# Side-chain replacements in a minibinder against a nuclear transport factor 2 family protein

The target is a nuclear transport factor 2 family protein from an unclassified Roseovarius.

Target sequence: MSEDDFTEDMLNDMLSAFNEHDLDRVMSYFAEDAVMIAPAGNNQAGTPIKGREAIASAFSNRFSQQPDVAWNEAVSFLSGNRAYTSWRVQTPSAGIDIKGCDVWTFRNGKVVEKDVYYKG

Starting binder sequence: SEEEKELEKKEKKMKKEAREIVKKVLKDVDEDDYEIEIGVQGRVRVLFIFVTLYESEKAKKKKVNKYNSDIFKELAKKFKGVDVQVFASLKKR

Modelled complex:
Amino acid sequence: MSEDDFTEDMLNDMLSAFNEHDLDRVMSYFAEDAVMIAPAGNNQAGTPIKGREAIASAFSNRFSQQPDVAWNEAVSFLSGNRAYTSWRVQTPSAGIDIKGCDVWTFRNGKVVEKDVYYKG
Amino acid sequence: SEEEKELEKKEKKMKKEAREIVKKVLKDVDEDDYEIEIGVQGRVRVLFIFVTLYESEKAKKKKVNKYNSDIFKELAKKFKGVDVQVFASLKKR
Repeated sequence: MSEDDFTEDMLNDMLSAFNEHDLDRVMSYFAEDAVMIAPAGNNQAGTPIKGREAIASAFSNRFSQQPDVAWNEAVSFLSGNRAYTSWRVQTPSAGIDIKGCDVWTFRNGKVVEKDVYYKG
Repeated sequence: SEEEKELEKKEKKMKKEAREIVKKVLKDVDEDDYEIEIGVQGRVRVLFIFVTLYESEKAKKKKVNKYNSDIFKELAKKFKGVDVQVFASLKKR
């Protein structure tokens, strides 16, 4: 039985929640021990933001600081416990329009890793 | 290439200016009580600020979000068109 799999419907709902700035619905998909890897910092592999609470704070700040931020033109594919989502993040009020992607890792129906990349 | 050299120059300038702005926002916090890490991505279109605050009288849990907000506001004002992302966190020494 694949009752613990992260499904395409779940991925699409989570992406919709990001664009709705629905923090509670976004975070409902994250494991307590999840890690988001920011694509910058002193470390070659990026900067880990560890734990559900820290990740929620980061998303909350982003939604409040950029109320018109949206991840548009999202294209995803999912295979097993991994997924890839390409997007175009736009914050029109700030003149922001940048392509990037996330590589997701799931476990027991939850996100355990969100690895972030920007096109550079 | 010449383009790469110009991007490196812009990146270094942005990091220097961003660091000074962060220090100004944190002027009431002893410099020994925080660390700043700065990253630039997306051909100088994304600016990441990582601030680790070490718990003290001036750097308490309830102030971390205010520092985050103030840093964001000043950087967004300075760097129009740049996606500024600030990650302020509190640690115990």

Every structure and binding outcome described here comes from computation, and none has been measured.

1. The starting binder is the first parent sequence, the best design so far, against which a variant is judged. Variant p.Gly42Arg/p.Phe48Leu/p.Asp83Gly alters a loop and two strands. Binder Gly42 grazes target Lys119 and Gly120, Phe48 rests on target Ala38, Pro39, Ala40 and Tyr118, and Asp83 engages target Arg62, Gln66 and Ile96. In this binder, the replacements are predicted to reduce binding greatly. No reliable model of the complex emerges, and this variant cannot separate their effects.

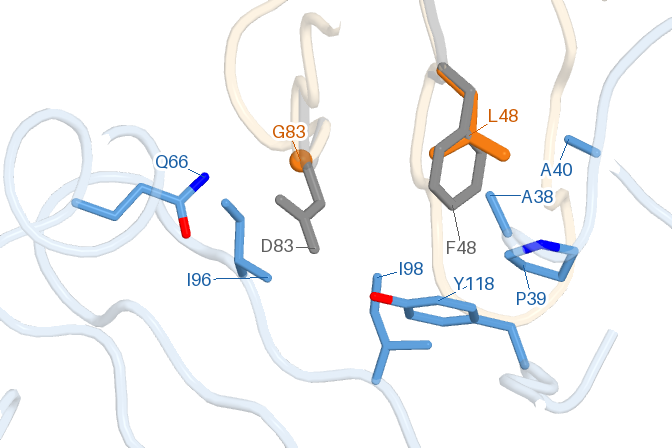
Replacements p.Phe48Leu/p.Asp83Gly are overlaid on the parent's pose, with old side chains in gray, new ones in orange, and target residues, including Pro39, Gln66, Ile96 and Tyr118, in blue. Here and below, any dashes link polar atoms that lie close in one sampled model; the description keeps to bonds found in a majority of the models.

2. Variant p.Gly39Ile/p.Asn68Gln/p.Val84Met enlarges three binder residues. Gly39 in strand 1 lightly touches target Ala40 and Gly41, Asn68 in helix 2 hydrogen-bonds to target Gln65, and Val84 in strand 3 brushes target Gln66. With these replacements, the binder is predicted to grip the target far worse. Its placement becomes uncertain, so crowding is only a possible explanation.

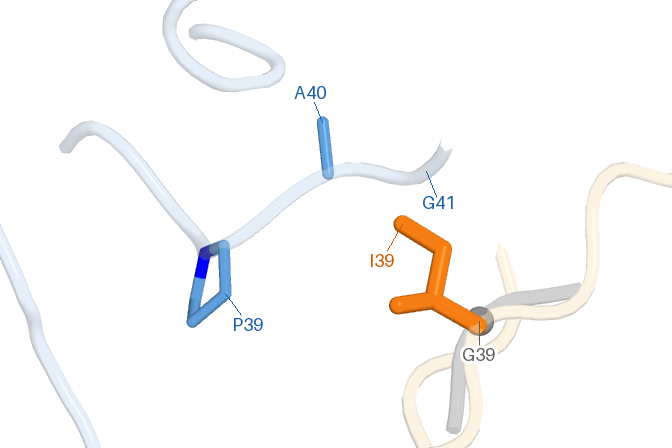
Replacement p.Gly39Ile is shown beside target Pro39, Ala40 and Gly41.

3. Variant p.Asn68Glu puts an acid in place of the helix 2 amide that hydrogen-bonds to target Gln65. Its predicted effect is a large reduction in binding. The glutamate bonds to target Asn61 instead, which suggests that a longer, charged side chain unable to donate a hydrogen bond is poorly matched to the original partner.

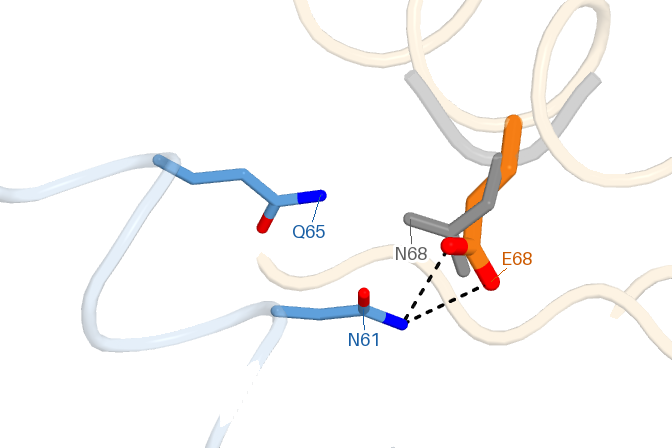
Replacement p.Asn68Glu is shown with target Asn61 and Gln65.

4. Variant p.Glu37Asp shortens a strand 1 side chain that lies against target Asn42. The mutant is expected to bind about as well as the parent sequence, which is retained. Aspartate touches target Gly41 and Asn42 and hydrogen-bonds to both the backbone and side chain of the latter. These bonds may do little more than replace bonds to water.

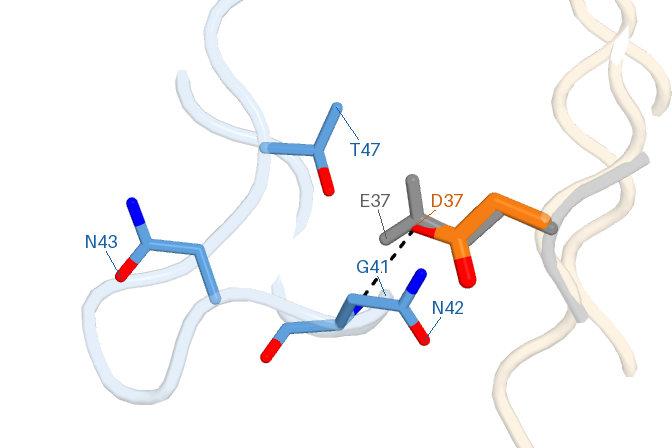
Replacement p.Glu37Asp is shown with target Gly41, Asn42, Asn43 and Thr47.

5. Variant p.Gly42Arg changes only the loop glycine that skims target Lys119 and Gly120. In this binder, the replacement sharply reduces predicted binding, and no dependable bound arrangement is found. Glycine permits backbone angles that other residues resist, and the loop may need that freedom. This replacement alone could account for variant 1, although the other two may also contribute.

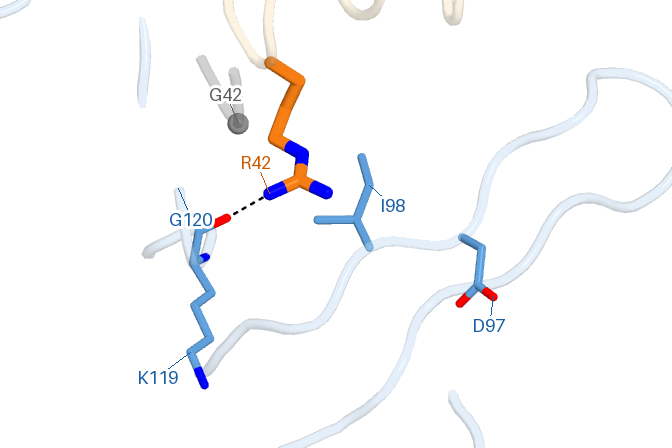
Replacement p.Gly42Arg is shown with target Asp97, Ile98, Lys119 and Gly120.

6. Variant p.Gly42Tyr puts an uncharged aromatic ring on the same loop position, close to target Lys119 and Gly120. With it, the binder's modelled grip is far worse. Tyrosine finds no stable partner. Binder Gln41 loses its packing against target Pro39 and Ala40, and binder Arg45 leaves target Ile98. New contacts, from binder Val44 to target Tyr118 and Gly120 and from binder Asp83 to target Ile98, do not compensate. Since two chemically different side chains both do badly, glycine's small size or flexibility is probably what matters.

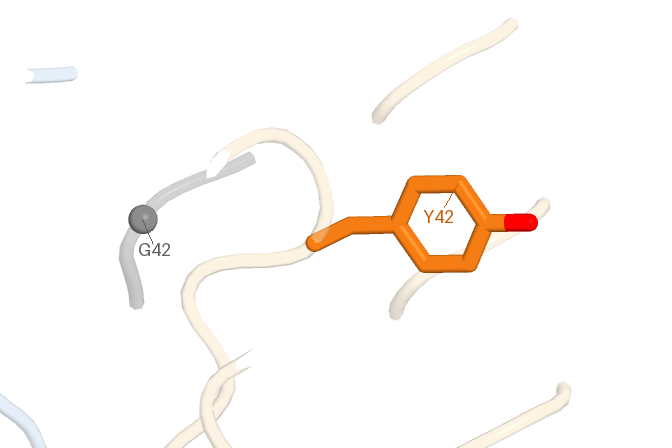
Replacement p.Gly42Tyr is shown with the parent overlaid on the variant's pose and no target residue near enough to draw.

7. Variant p.Phe87Arg replaces the strand 3 ring that sits on target Ile49 and Ala58. What this does, by prediction, is reduce binding severely. The binder can no longer be placed with confidence. A likely reason is that these nonpolar target side chains offer nothing to offset the cost of stripping water from a charged group.

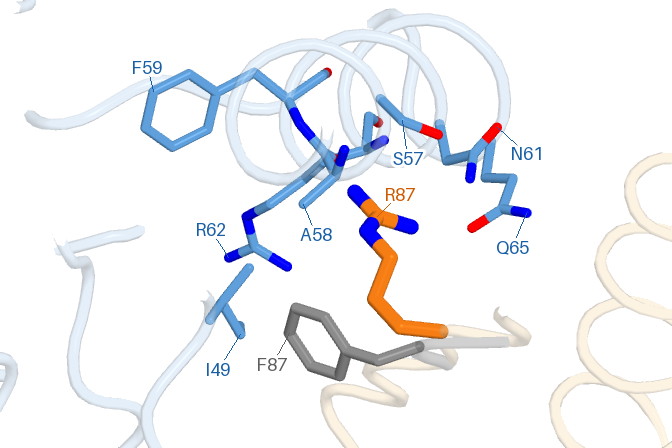
Replacement p.Phe87Arg is overlaid on the parent's pose near target Ile49, Ala58, Asn61 and Arg62.

8. Variant p.Asp83Thr alters the strand 3 residue that forms a salt bridge with target Arg62, hydrogen-bonds to target Gln66 and touches target Ile96. The mutant is expected to bind far less avidly than the parent sequence, and its model gives no trustworthy contacts. Threonine generally suits a strand but cannot form a salt bridge, so the missing carboxylate is the probable cause.

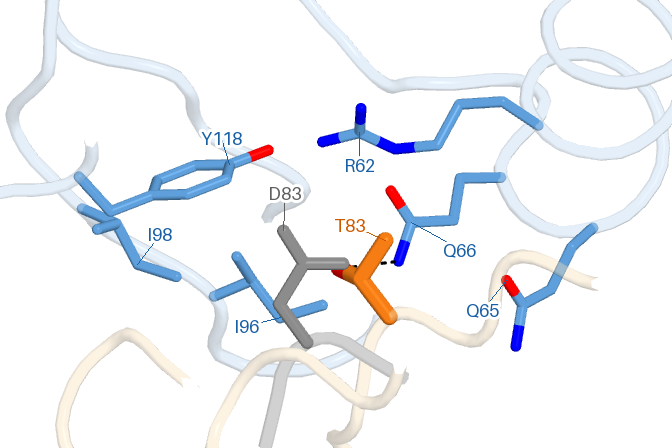
Replacement p.Asp83Thr is shown among target residues including Arg62, Gln66 and Ile96.

9. Variant p.Arg43Tyr changes a loop residue that leans on target Gly120. In this binder, the replacement is predicted to reduce binding. Tyrosine keeps that contact, and binder Gln85 gains a hydrogen bond to target Arg62, so the contacts do not explain the decline.

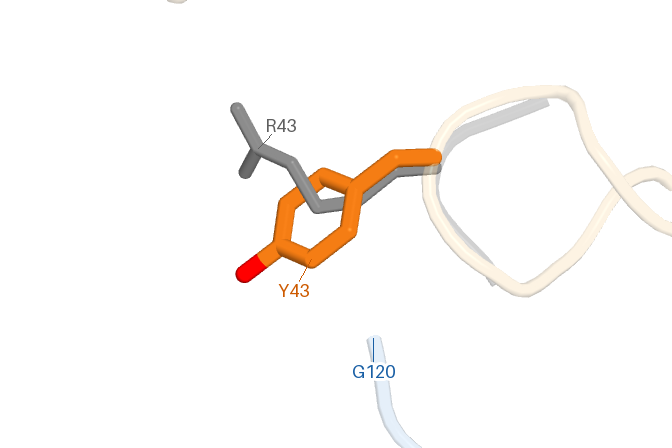
Replacement p.Arg43Tyr is shown beside target Gly120.

10. Variant p.Ser69Asn lengthens a helix 2 residue that only just reaches target Gln65. With this replacement, the binder is predicted to grip the target better, and the variant becomes the parent sequence. Asparagine hydrogen-bonds to target Gln65, while binder Asn65, one helical turn away, gains a bond to target Asn61. The amide plausibly spans a gap that the short serine cannot, securing the binder's helix against the target's.

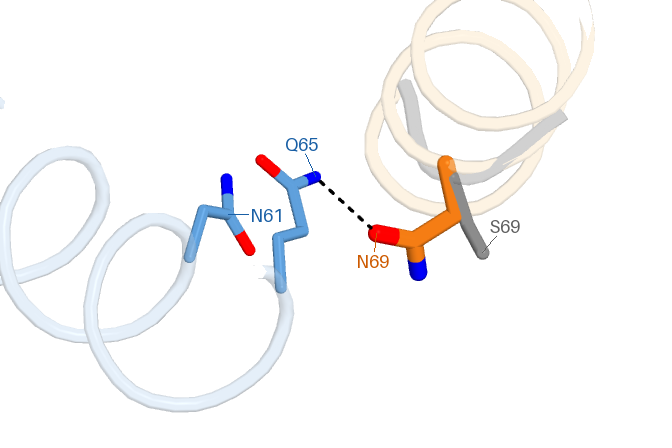
Replacement p.Ser69Asn is shown with target Asn61 and Gln65.

11. Variant p.Phe48Leu replaces a strand 2 ring that, in the new parent sequence, covers target Pro39, Ala40 and Tyr118. Its computed effect is to leave binding essentially as it was, and it is not carried forward. Leucine keeps only the contact with target Pro39, so the ring's wider reach appears dispensable when a sizeable nonpolar side chain remains.

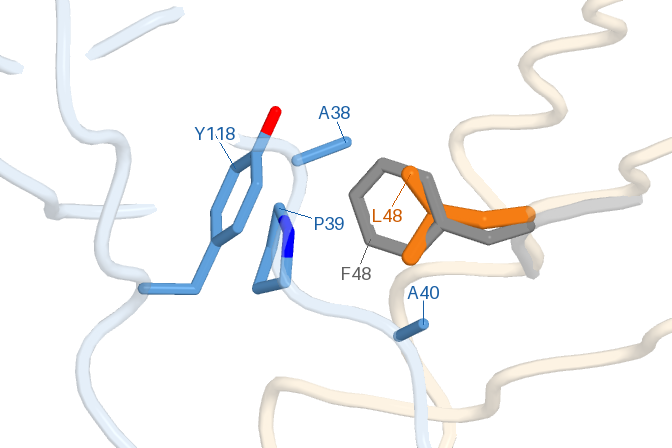
Replacement p.Phe48Leu is shown with target Ala38, Pro39, Ala40 and Tyr118.

12. Variant p.Gln41Asn/p.Phe48Val/p.Phe87Tyr alters three strands. Binder Gln41 lies against target Pro39 and Ala40 and bonds to the proline's backbone, Phe48 meets target Pro39, Ala40 and Tyr118, and Phe87 meets target Ile49 and Ala58. The mutant is expected to bind less avidly than the parent sequence. Asparagine keeps only the hydrogen bond, valine misses target Tyr118, and tyrosine retains both partners. Packing shifts around binder Glu37 and Phe50, and binder Asp83 loses its bond to target Gln66. Several small losses may add up, but no one replacement can be blamed.

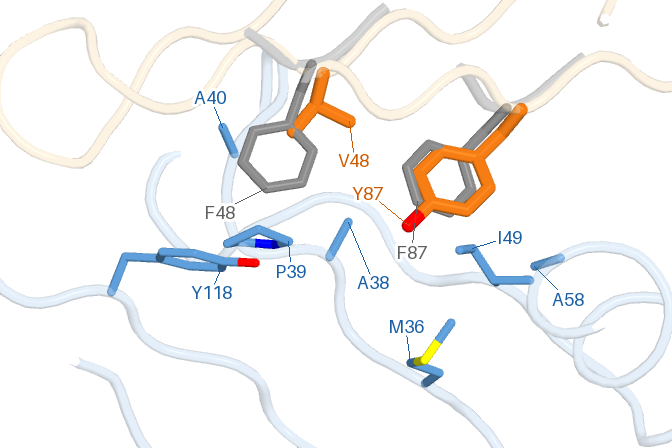
Replacements p.Phe48Val/p.Phe87Tyr are shown with target residues including Pro39, Ala40, Ile49, Ala58 and Tyr118.

13. Variant p.Lys63Glu reverses the charge of a helix 2 residue that has no lasting contact with the target. In this binder, the replacement does not appreciably alter predicted binding, and the parent sequence stands. Glutamate also finds no partner, consistent with a position outside the interface.

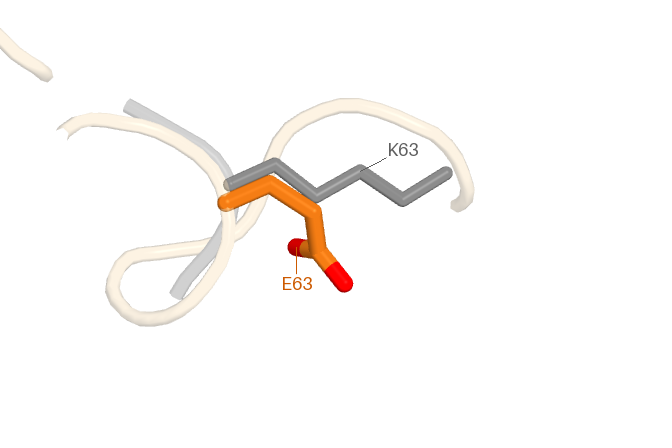
Replacement p.Lys63Glu is shown with no target residue near enough to draw.

14. Variant p.Asp83Glu adds a methylene group to the strand 3 acid that engages target Arg62, Gln66 and Ile96. With it, the binder is predicted to grip the target worse. Glutamate keeps the salt bridge and touches target Ile96 and Tyr118, but the bond to target Gln66 disappears, as does that between binder Asn65 and target Asn61. The penalty is milder than for threonine in the earlier parent, suggesting that charge does part of the job and aspartate's length completes the fit.

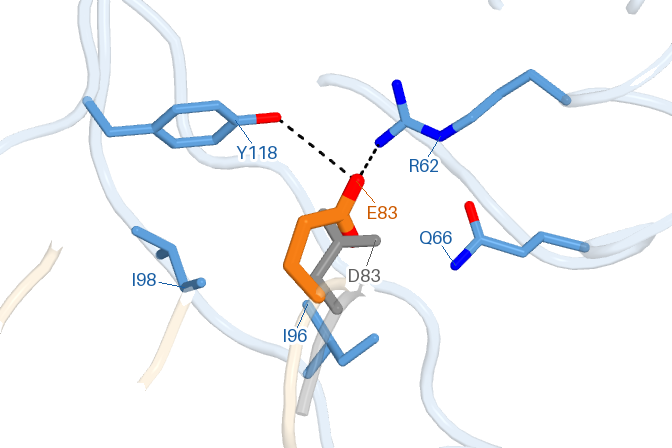
Replacement p.Asp83Glu is shown with target Arg62, Gln66, Ile96, Ile98 and Tyr118.

15. Variant p.Phe87Leu puts a branched aliphatic side chain in place of the strand 3 ring on target Ile49 and Ala58. The predicted result is a large loss of binding. Leucine still touches both and adds target Ser57, but other contacts rearrange. Binder Phe50 trades target Ala40 and Gly41 for Ile49, binder Glu37 gains target Gly41 and Thr47, and binder Asn65 loses its bond to target Asn61. Taken with the arginine result, this suggests that the site needs the ring's size or flat shape as well as its nonpolar character.

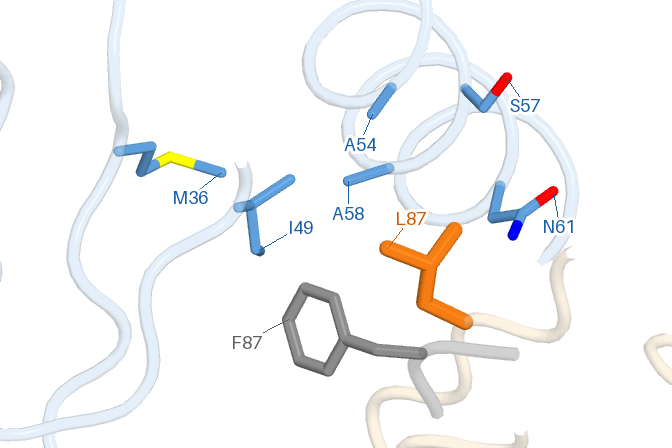
Replacement p.Phe87Leu is shown among target residues including Ile49, Ser57 and Ala58.

16. Variant p.Arg45His changes a strand 2 residue that lies along target Ile98 and hydrogen-bonds to the backbone of target Lys119. The mutant is expected to bind less avidly than the parent sequence. Histidine loses the bond and merely grazes target Ile98, probably because it lacks arginine's long, flexible reach.

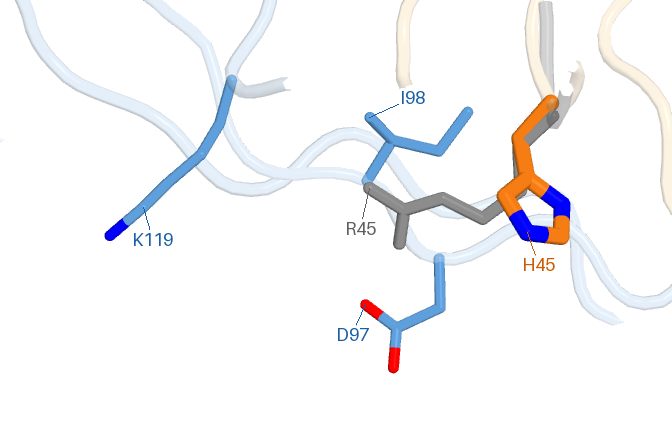
Replacement p.Arg45His is shown with target Asp97, Ile98 and Lys119.

17. Variant p.Gly39Lys/p.Phe50Pro/p.Gln85Ile alters strands 1, 2 and 3. Binder Gly39 skims target Ala40 and Gly41, Phe50 covers target Ala38, Ala40, Gly41 and Thr47, and Gln85 touches target Arg62 and bonds to target Tyr118. In this binder, the combination greatly reduces predicted binding and yields no convincing complex. Proline may disrupt its strand, lysine may crowd the interface, and isoleucine cannot make a side-chain hydrogen bond, but their shares are unknown.

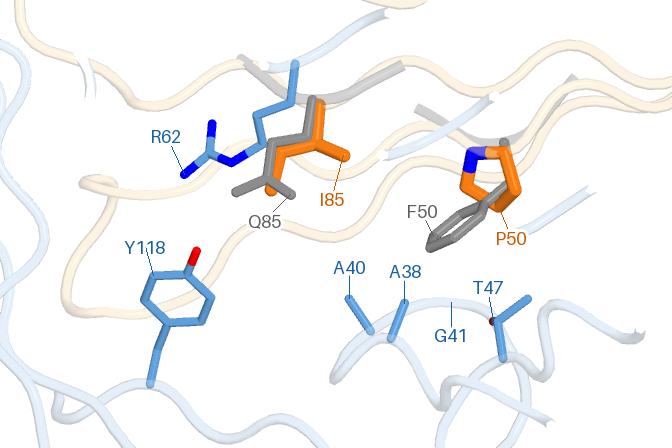
Replacements p.Phe50Pro/p.Gln85Ile are overlaid on the parent's pose near target Ala38, Ala40, Gly41, Thr47, Arg62 and Tyr118.

18. Variant p.Asp30Gly/p.Gln41Glu/p.Lys62Glu changes binder Asp30 in a loop and Lys62 in helix 2, neither in steady contact with the target, along with Gln41, which rests on target Pro39 and Ala40 and bonds to the proline's backbone. With these replacements, the binder is predicted to grip the target better, and all three enter the parent sequence. Binder Glu41 keeps the packing but loses the bond, while binder Phe50 and Asn65 lose contact with target Gly41 and Asn61, respectively. The contacts do not explain the gain. A more negative overall charge or a more relaxed loop might contribute, but no single replacement can be credited.

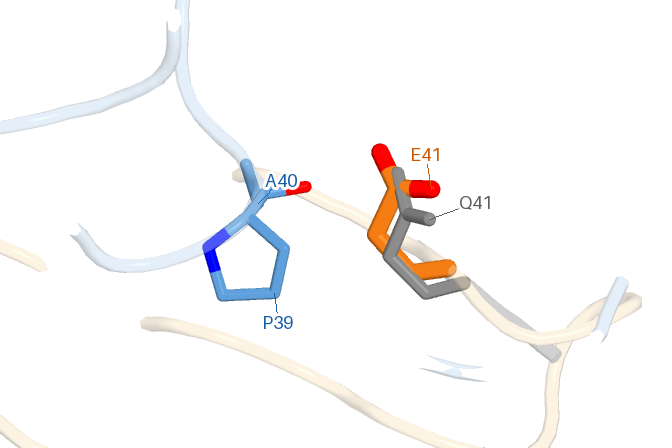
Replacement p.Gln41Glu is shown with target Pro39 and Ala40.

19. Variant p.Phe72Asp exchanges the helix 2 ring lying against target Gln65 for a small acid. What this does, in the model, is reduce binding steeply. Aspartate still touches that glutamine, but the binder shifts and its Asn68 loses the hydrogen bond to it. The bulky ring probably helps hold the helix where its polar groups can reach the target.

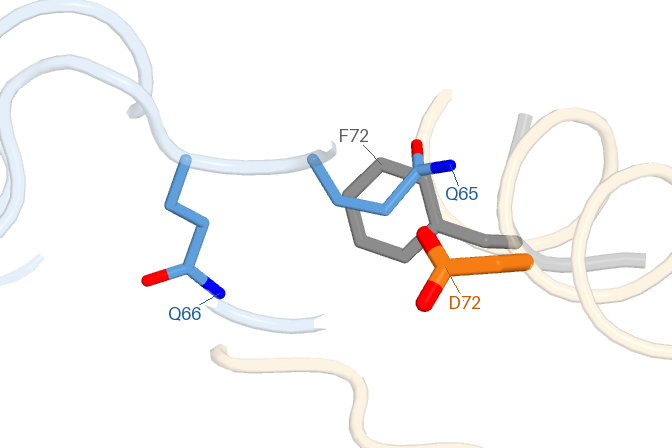
Replacement p.Phe72Asp is shown with target Gln65 and Gln66.

The best design overall is variant 18, which carries p.Asp30Gly/p.Gln41Glu/p.Lys62Glu/p.Ser69Asn relative to the start. It is predicted to bind far better than the starting binder, and its interface is modelled with confidence.

Final binder sequence: SEEEKELEKKEKKMKKEAREIVKKVLKDVGEDDYEIEIGVEGRVRVLFIFVTLYESEKAKKEKVNKYNNDIFKELAKKFKGVDVQVFASLKKR

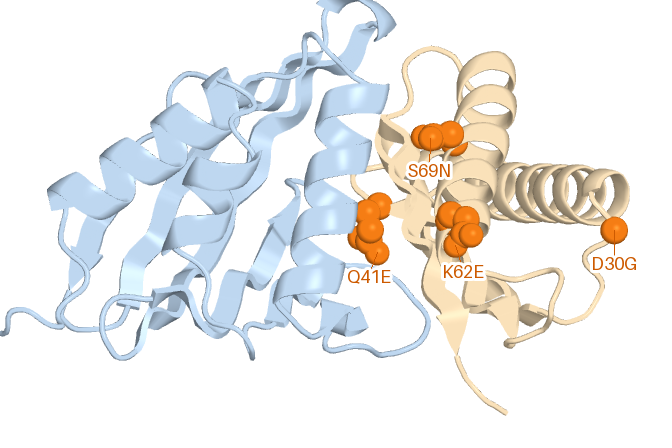
The final complex is shown with the target in pale blue, the binder in pale orange, and side chains that differ from the start as orange spheres.

The predictions favor a binder that combines nonpolar packing with polar side chains of well-matched length. On binder strand 3, they favor phenylalanine at position 87 against target Ile49 and Ala58, and aspartate at 83 to reach both target Arg62 and Gln66. On helix 2, they favor asparagines at 68 and 69 and phenylalanine at 72, all gathered around target Gln65. Near the target's C-terminus, they favor binder Gly42, Arg43 and the long Arg45.

Binder position 48 accepts phenylalanine or leucine against target Pro39, and position 37 accepts either acid beside target Asn42. The final model also sets binder Glu41 on target Pro39 and Ala40, binder Phe50 on target Ala38 and Thr47, and binder Val46 and Gln85 against target Tyr118, with a backbone hydrogen bond from binder Gly81 to target Ala94. None of these five binder positions is tested alone.

In the binder, the predictions argue against bulk at position 42, tyrosine at 43, histidine at 45, an acid at 68 or 72, a neutral or longer residue at 83, and loss of the ring at 87, even to another nonpolar side chain.